# Shaping a minibinder for a Paracoccus Lrp/AsnC regulator

The target, an Lrp/AsnC family transcriptional regulator from Paracoccus, possibly one domain of it: MSDTTDRRILRQLLADPSIPNPELAERAGVTPASLWRRLERMRETGVIRAIESRIDWRKLGYEVQVSLRFTLDKTEPRAFDDFMAAARKVPEVTEIQTFLGSVDLRLSVIARDMAHWQQLYRDSILTLPHVSDSDALMLVSTIKDVQELPI

The starting 64-residue minibinder: SEWRKELRKAARQFIKEWEEFLGEVEVFDPDPGKSLLLRMNPKQMLRFFDLDDQYEALVAGFAQ

Folding the sequences together gives this model.
Amino acid sequence: MSDTTDRRILRQLLADPSIPNPELAERAGVTPASLWRRLERMRETGVIRAIESRIDWRKLGYEVQVSLRFTLDKTEPRAFDDFMAAARKVPEVTEIQTFLGSVDLRLSVIARDMAHWQQLYRDSILTLPHVSDSDALMLVSTIKDVQELPI
Amino acid sequence: SEWRKELRKAARQFIKEWEEFLGEVEVFDPDPGKSLLLRMNPKQMLRFFDLDDQYEALVAGFAQ
């Protein structure tokens, strides 16, 4: 478990992921050298996995966002390989995740509008191979609820 | 805090009305945000395309 200083660093980083290291060190009350060592330890131990930009797809003209869940026919030995190869060819698929459980794969999909989503669903999603079950989760609203950090 | 209560009330009403028409409404929190999602199997999804104007009107109501 990270110490109190590490928690201060993480709070600042979550509040402003693009904060420059000198400012981060100052706000966390550590030297720049100490900050660097602590960040490297957190990356090495997996406390910090990645700092990534979140893309507001709507501002880039993508008004539709969908999460798709799939269960594949596991009696087919090439099911995952064939599905993954097909899904990677769809440019509107922004993320592919695999699981061990009742859901085998999840795709994140973006589309410009409902007409584009309808075409994409019929032409590129329903045609994905070896699917035994699927669900589409259409984004209705992002409920912005700033929760207290548990760290 | 008062606007947060009104949003939650509207979301519960939307969930109730939508579930009677198409399918389950799911609140999904993959990390770190929360989202209100409409969950549909392929048959429901194909039917949904005939109702997209109604969905867009409901989503616009939540954007307020």

The target site spans a helical stretch from Met114 to Arg122, a strand from Ser134 to Val140, and the tail running on to Ile151. All structures and binding effects here are computed, not measured, and may be mistaken.

Each design is made from the baseline, the best design so far, and its mutations carry forward only if it becomes the new baseline. Residues belong to the binder unless marked as the target's.

## 1. Position 45

Problem: The starting design has no reliable pose, so Met45, in the second helix, has no assignable contacts. Claim: with serine in place of Met45, predicted binding stays about equal. True or false?

Solution: False; predicted binding is far better, and this design becomes the baseline. A pose emerges with Ser45 against target Tyr121, though that contact hardly explains the gain.

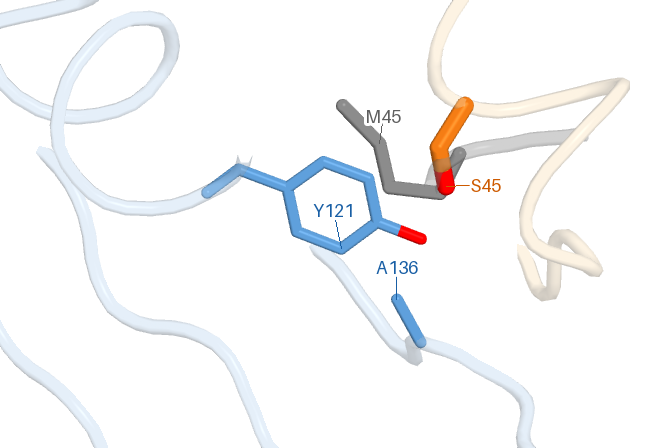
Serine in place of Met45 near target Tyr121 and Ala136, with the old binder overlaid on the new pose (old side chain gray, new orange, target blue). Only one of the repeated predictions is pictured each time, with dashes for its possible hydrogen bonds; the text goes by what most predictions agree on, which may be fewer bonds.

## 2. Positions 37, 49 and 55

Problem: Strand residue Leu37 touches target Leu137, Met138 and Leu139. In the second helix, Phe49 contacts target Met114, Trp117, Gln118 and Tyr121, and Tyr55 meets target Asp145, Val146 and Leu149. What's the likely effect of isoleucine in place of Leu37, leucine in place of Phe49 and phenylalanine in place of Tyr55?

Solution: Likely a large loss in binding. Leu49 keeps only target Gln118, Ile37 loses target Met138, and Phe55 shifts toward target Thr142 and Ile143. Lost aromatic packing at 49 is a plausible cause, but is not isolated.

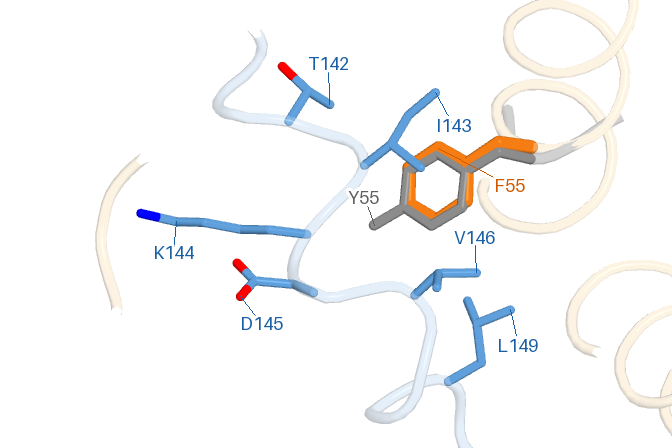
Phenylalanine in place of Tyr55, with target Thr142 through Val146 and Leu149.

## 3. Position 30

Problem: Loop residue Pro30 grazes target Leu139. Evaluate how valine in place of Pro30 affects predicted binding.

Solution: It probably matches the baseline. Val30 rests on target Ala15, apparently trading one minor contact for another.

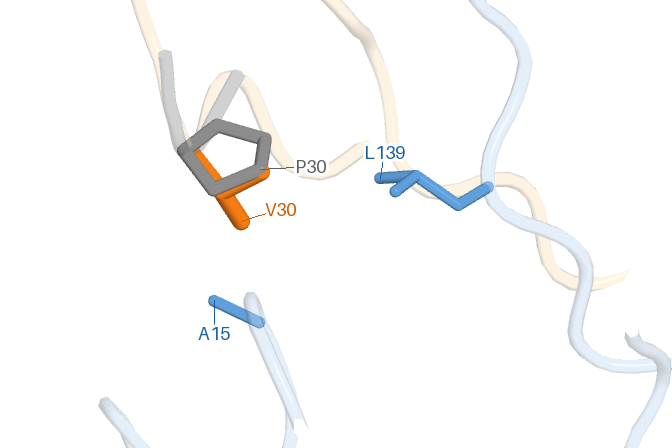
Valine in place of Pro30 near target Ala15 and Leu139, with the old binder overlaid on the new pose.

## 4. Positions 38, 53 and 55

Problem: Strand residue Leu38 hydrogen-bonds backbone to backbone with target Met138 and touches target Val140. Asp53 hydrogen-bonds to target Gln118, and Tyr55 meets the target's tail. Could you tell me if phenylalanine in place of both Leu38 and Tyr55, with arginine in place of Asp53, improves predicted binding?

Solution: No, predicted binding declines. Phe38 keeps its contacts and Phe55 stays on the tail, but Phe14 and Phe48 lose packing. Arg53 retains the hydrogen bond while bringing positive charge near target Arg122, so repulsion may contribute.

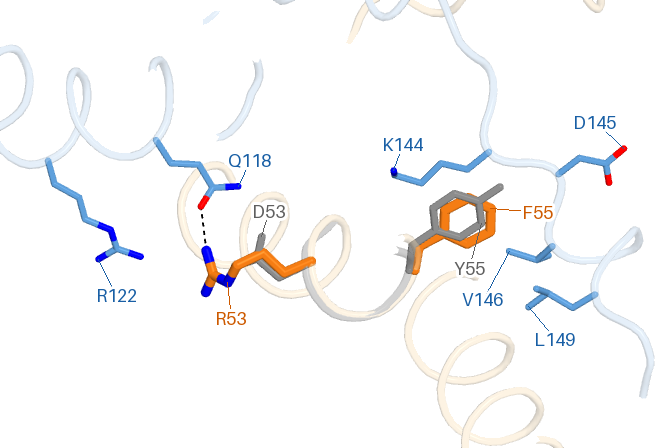
Phenylalanine in place of Tyr55 and arginine in place of Asp53 near target Gln118, Arg122 and Val146, with the old binder overlaid on the new pose.

## 5. Positions 8, 49 and 52

Problem: Arg8, in the first helix, lies against target Ile151, Phe49 against the target helix, and Asp52 against target Met114. Claim: asparagine in place of both Arg8 and Phe49, with glutamine in place of Asp52, leaves predicted binding about equal. True or false?

Solution: False; predicted binding is far worse, with no dependable pose. Small, polar asparagine seems a poor substitute for the ring at 49, though the other mutations may share responsibility.

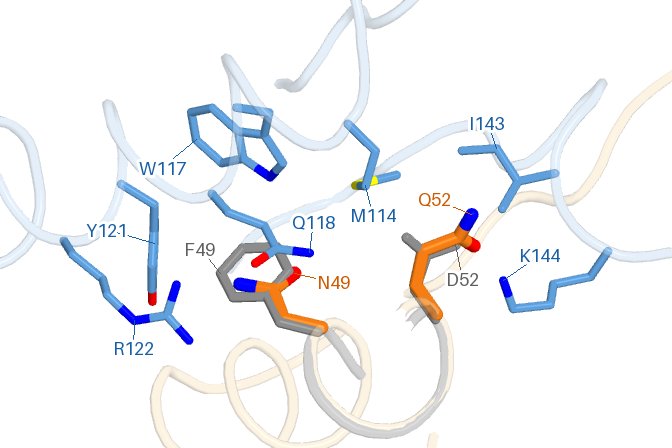
Asparagine in place of Phe49 and glutamine in place of Asp52, overlaid on the earlier pose near target Met114, Trp117 and Tyr121.

## 6. Position 39

Problem: Strand residue Arg39 touches target Leu137 and forms a salt bridge with target Asp135, but sits near like-charged target Arg69. What's the likely effect of isoleucine in place of Arg39?

Solution: Likely no real change in binding. Ile39 still touches target Asp135 and Leu137. Losing the attraction and the repulsion together may cancel out.

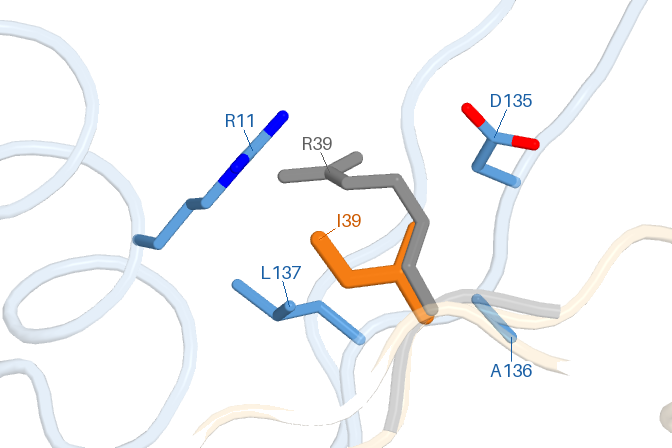
Isoleucine in place of Arg39 near target Asp135 and Leu137, with the old binder overlaid on the new pose.

## 7. Positions 49, 56 and 59

Problem: Along the second helix, Phe49 covers the target helix, Glu56 has no lasting contact, and Val59 brushes target Leu149. Evaluate methionine in place of Phe49, proline in place of Glu56 and isoleucine in place of Val59.

Solution: This design probably falls far below the baseline, and its pose is uncertain. Proline lacks the backbone amide hydrogen that helices rely on, so a disrupted helix could compound the loss of the ring.

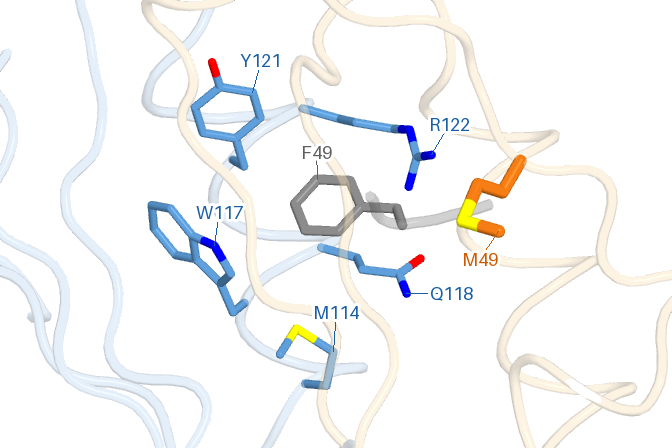
Methionine in place of Phe49, overlaid on the earlier pose near target Trp117, Gln118 and Tyr121.

## 8. Position 37

Problem: Leu37 lies across target Leu137, Met138 and Leu139. Could you tell me if phenylalanine in place of Leu37 improves predicted binding?

Solution: No, predicted binding is on a par. Phe37 loses target Met138 but keeps both leucines, which seem to accept either hydrophobic shape.

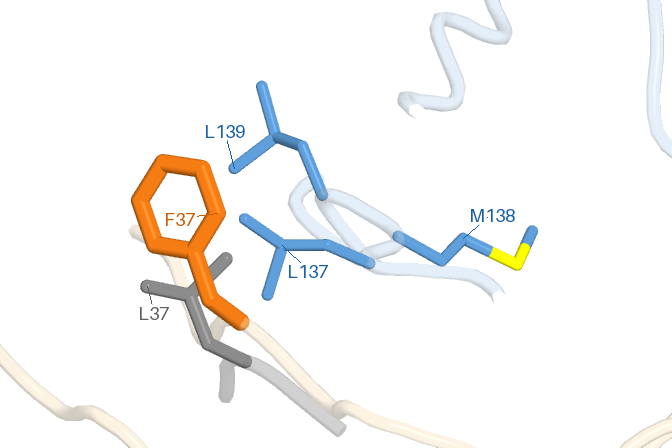
Phenylalanine in place of Leu37, with target Leu137, Met138 and Leu139.

## 9. Position 36

Problem: Strand residue Leu36 shares a backbone hydrogen bond with target Val140. Claim: glutamine in place of Leu36 leaves predicted binding about equal. True or false?

Solution: True, the predictions are about equal. Gln36 keeps the bond and adds contact with target Ile143. This position probably contributes mainly through its backbone.

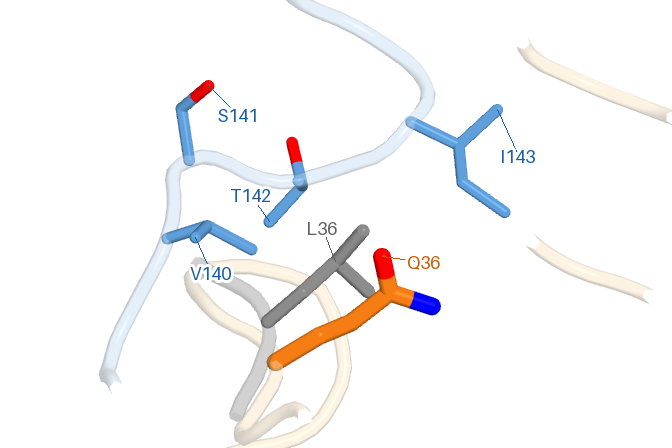
Glutamine in place of Leu36, with target Val140 through Ile143.

## 10. Position 38

Problem: Leu38 pairs with the backbone of target Met138 and rests on target Val140. What's the likely effect of asparagine in place of Leu38?

Solution: Likely a large loss in binding, and no pose is trustworthy. Asparagine is polar and less suited to strands, so it may undermine both the hydrophobic packing and the pairing.

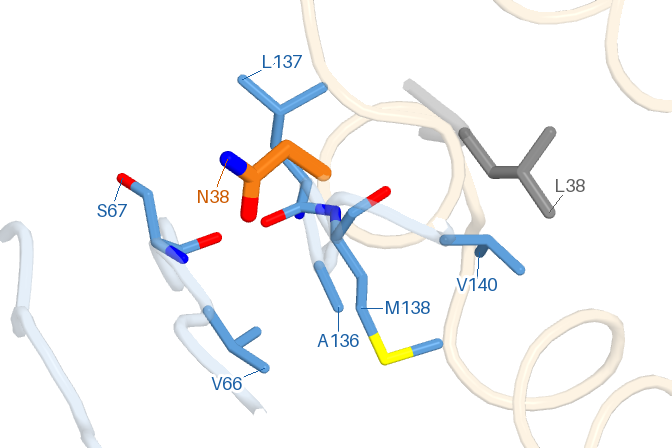
Asparagine in place of Leu38, overlaid on the earlier pose near target Met138 and Val140.

## 11. Position 39

Problem: Arg39 contacts target Asp135 and Leu137. Evaluate how tyrosine in place of Arg39 affects predicted binding.

Solution: It probably underperforms the baseline. Tyr39 touches only target Leu137. Isoleucine also lacks the salt bridge, so the likelier cause is a bulky ring losing contact with target Asp135 altogether.

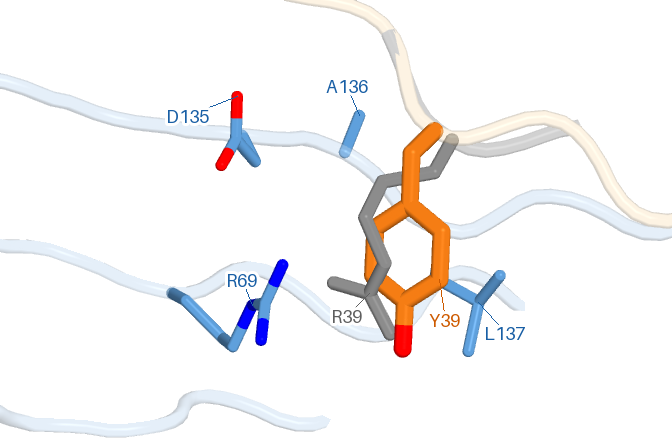
Tyrosine in place of Arg39, with target Arg69, Asp135 and Leu137.

## 12. Position 39

Problem: Arg39 holds its salt bridge to target Asp135, close to target Arg69. Could you tell me if lysine in place of Arg39 improves predicted binding?

Solution: No, predicted binding is level. Lys39 touches only target Asp135, without a salt bridge. Contact with that residue is what the tolerated side chains share, and it may matter more than charge.

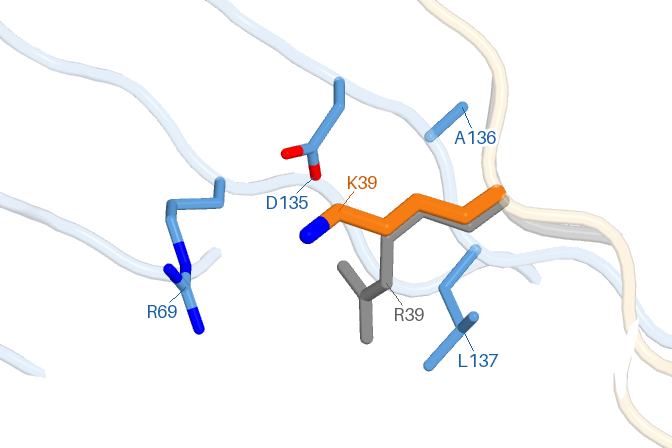
Lysine in place of Arg39, with target Arg69, Asp135 and Leu137.

## 13. Position 51

Problem: Leu51, in the second helix, makes no consistent target contact. Claim: valine in place of Leu51 leaves predicted binding about equal. True or false?

Solution: False; predicted binding is far worse, with no settled pose. Target contacts do not explain this. Valine is smaller and less favorable in helices, so the binder's own fold may suffer.

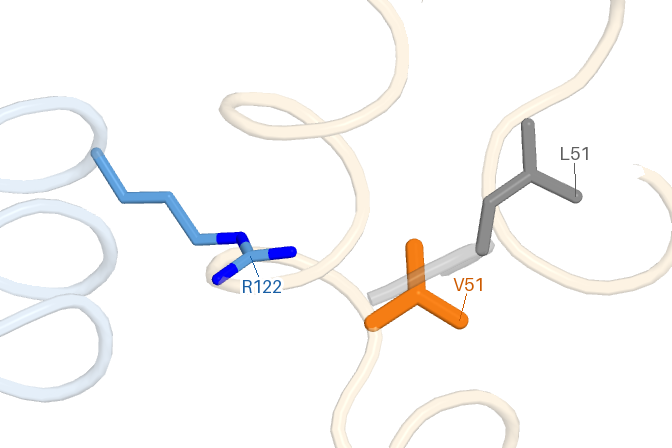
Valine in place of Leu51, overlaid on the earlier pose with target Arg122.

## 14. Position 53

Problem: Asp53, in the second helix, hydrogen-bonds to target Gln118. What's the likely effect of asparagine in place of Asp53?

Solution: Likely a gain in binding, making this the baseline. Asn53 keeps the bond, while Ala11 takes over from Phe14 against target Leu149. A neutral amide, able to donate and accept hydrogen bonds, may suit the glutamine better.

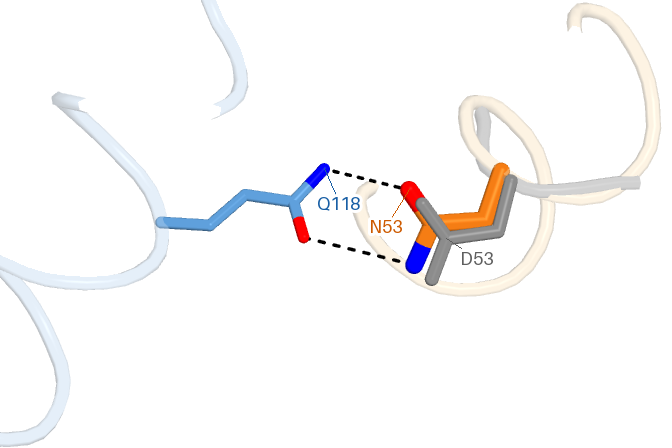
Asparagine in place of Asp53, with target Gln118.

## 15. Positions 8, 49 and 56

Problem: Arg8 touches target Ile151, Phe49 sits on the target helix, and Glu56 skims target Lys144. Evaluate methionine in place of Arg8, tyrosine in place of Phe49 and serine in place of Glu56.

Solution: This design probably underperforms the baseline by a wide margin. Met8 keeps its contact, and Tyr49 even adds target Met138 and a hydrogen bond to target Trp117. However, Ser56 loses touch, and Asp52 loses a salt bridge with target Lys144. The added hydroxyl may shift the fit, but no single cause is established.

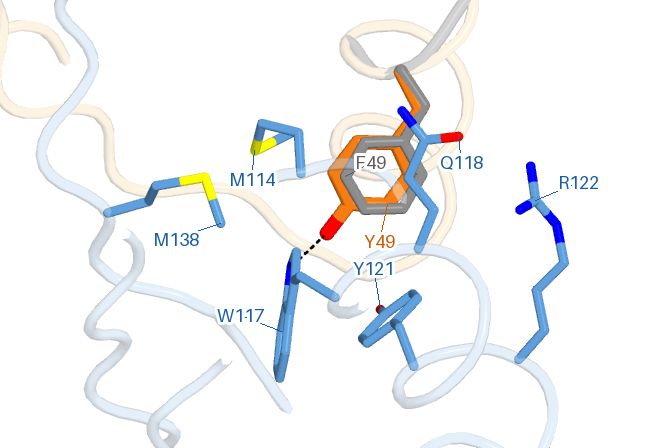
Tyrosine in place of Phe49 near target Trp117, Tyr121 and Met138, with the old binder overlaid on the new pose.

## 16. Position 30

Problem: Pro30 lies at the fringe of target Leu139. Could you tell me if methionine in place of Pro30 improves predicted binding?

Solution: No, predicted binding drops sharply and the pose becomes unreliable. So faint a contact cannot explain this. Since valine is tolerated, the loop may need a compact, conformationally restricted residue.

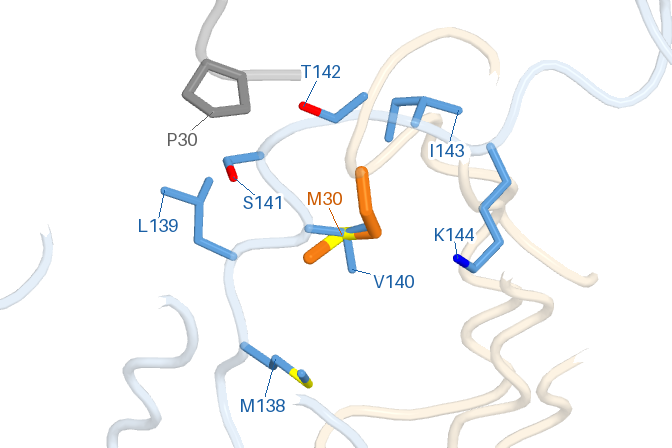
Methionine in place of Pro30, overlaid on the earlier pose near target Met138 through Lys144.

## 17. Positions 3, 45 and 52

Problem: Trp3, in the first helix, has no regular target contact. Ser45 touches target Tyr121, and Asp52 meets target Met114 and forms a salt bridge with target Lys144. Claim: phenylalanine in place of Trp3, methionine in place of Ser45 and tyrosine in place of Asp52 leave predicted binding about equal. True or false?

Solution: False; predicted binding improves, and all three mutations enter the baseline. Phe3 stays clear of the target, Met45 reaches target Trp117, Tyr121 and Met138, and Tyr52 lies on target Met114 and Ile143. Trp18 and Tyr55 also gain target Ile143. Broader hydrophobic packing may outweigh the lost salt bridge, though no mutation can be credited alone. Methionine's return suggests that the best choice at 45 depends on the surrounding sequence.

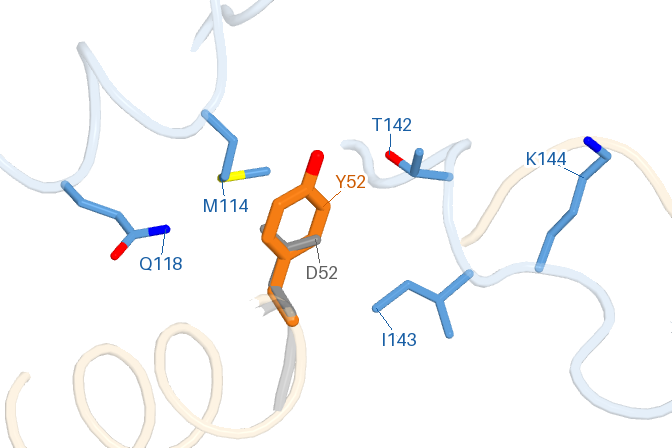
Tyrosine in place of Asp52, with target Met114, Ile143 and Lys144.

## 18. Positions 15, 49 and 58

Problem: Ile15, in the first helix, lightly touches target Val146, Leu149 and Ile151. Phe49 contacts target Trp117, Gln118 and Tyr121, and Leu58 rests on target Leu149. What's the likely effect of valine in place of Ile15, methionine in place of Phe49 and phenylalanine in place of Leu58?

Solution: Likely a loss in binding. Met49 keeps the same partners, but Val15 loses target Leu149 and Phe58 only grazes it. Looser tail packing and the missing ring at 49 could both contribute.

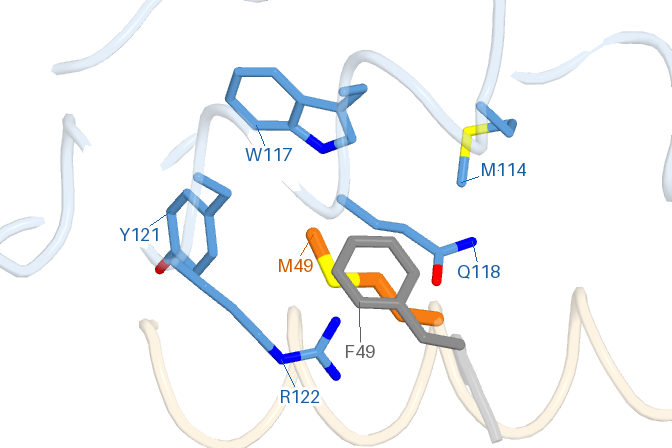
Methionine in place of Phe49, with target Trp117, Gln118 and Tyr121.

## What this target wants

Design 17 is the best overall, predicted to bind far better than the start and with a confident interface. It differs from the start by Phe3, Tyr52 and Asn53.

Its sequence: SEFRKELRKAARQFIKEWEEFLGEVEVFDPDPGKSLLLRMNPKQMLRFFDLYNQYEALVAGFAQ

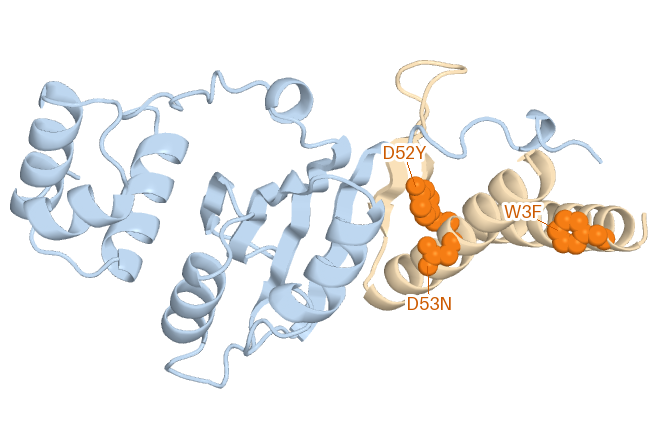
The final complex, with the target pale blue, the binder pale orange, and side chains that differ from the start as orange spheres.

The predictions favor a binder strand whose backbone pairs at 36, 38 and 40 with target Val140, Met138 and Ala136. Position 38 does best with leucine and 37 accepts leucine or phenylalanine, while 36 tolerates glutamine. At 39, arginine, lysine and isoleucine all maintain contact with target Asp135.

Against the target helix, they favor hydrophobic side chains at 45, 46, 48, 49 and 52, with asparagine at 53 facing target Gln118. Every design replacing Phe49 is predicted to bind worse, although always alongside other mutations. In the final model, Phe14, Trp18, Tyr52, Tyr55 and Leu58 enclose target Ile143, Val146 and Leu149 in the tail.

The predictions argue against asparagine at 38, tyrosine at 39 and, less certainly, arginine near target Arg122 or proline within the second helix. They also disfavor methionine at 30 and valine at 51, where residues with little or no target contact may hold the binder in shape.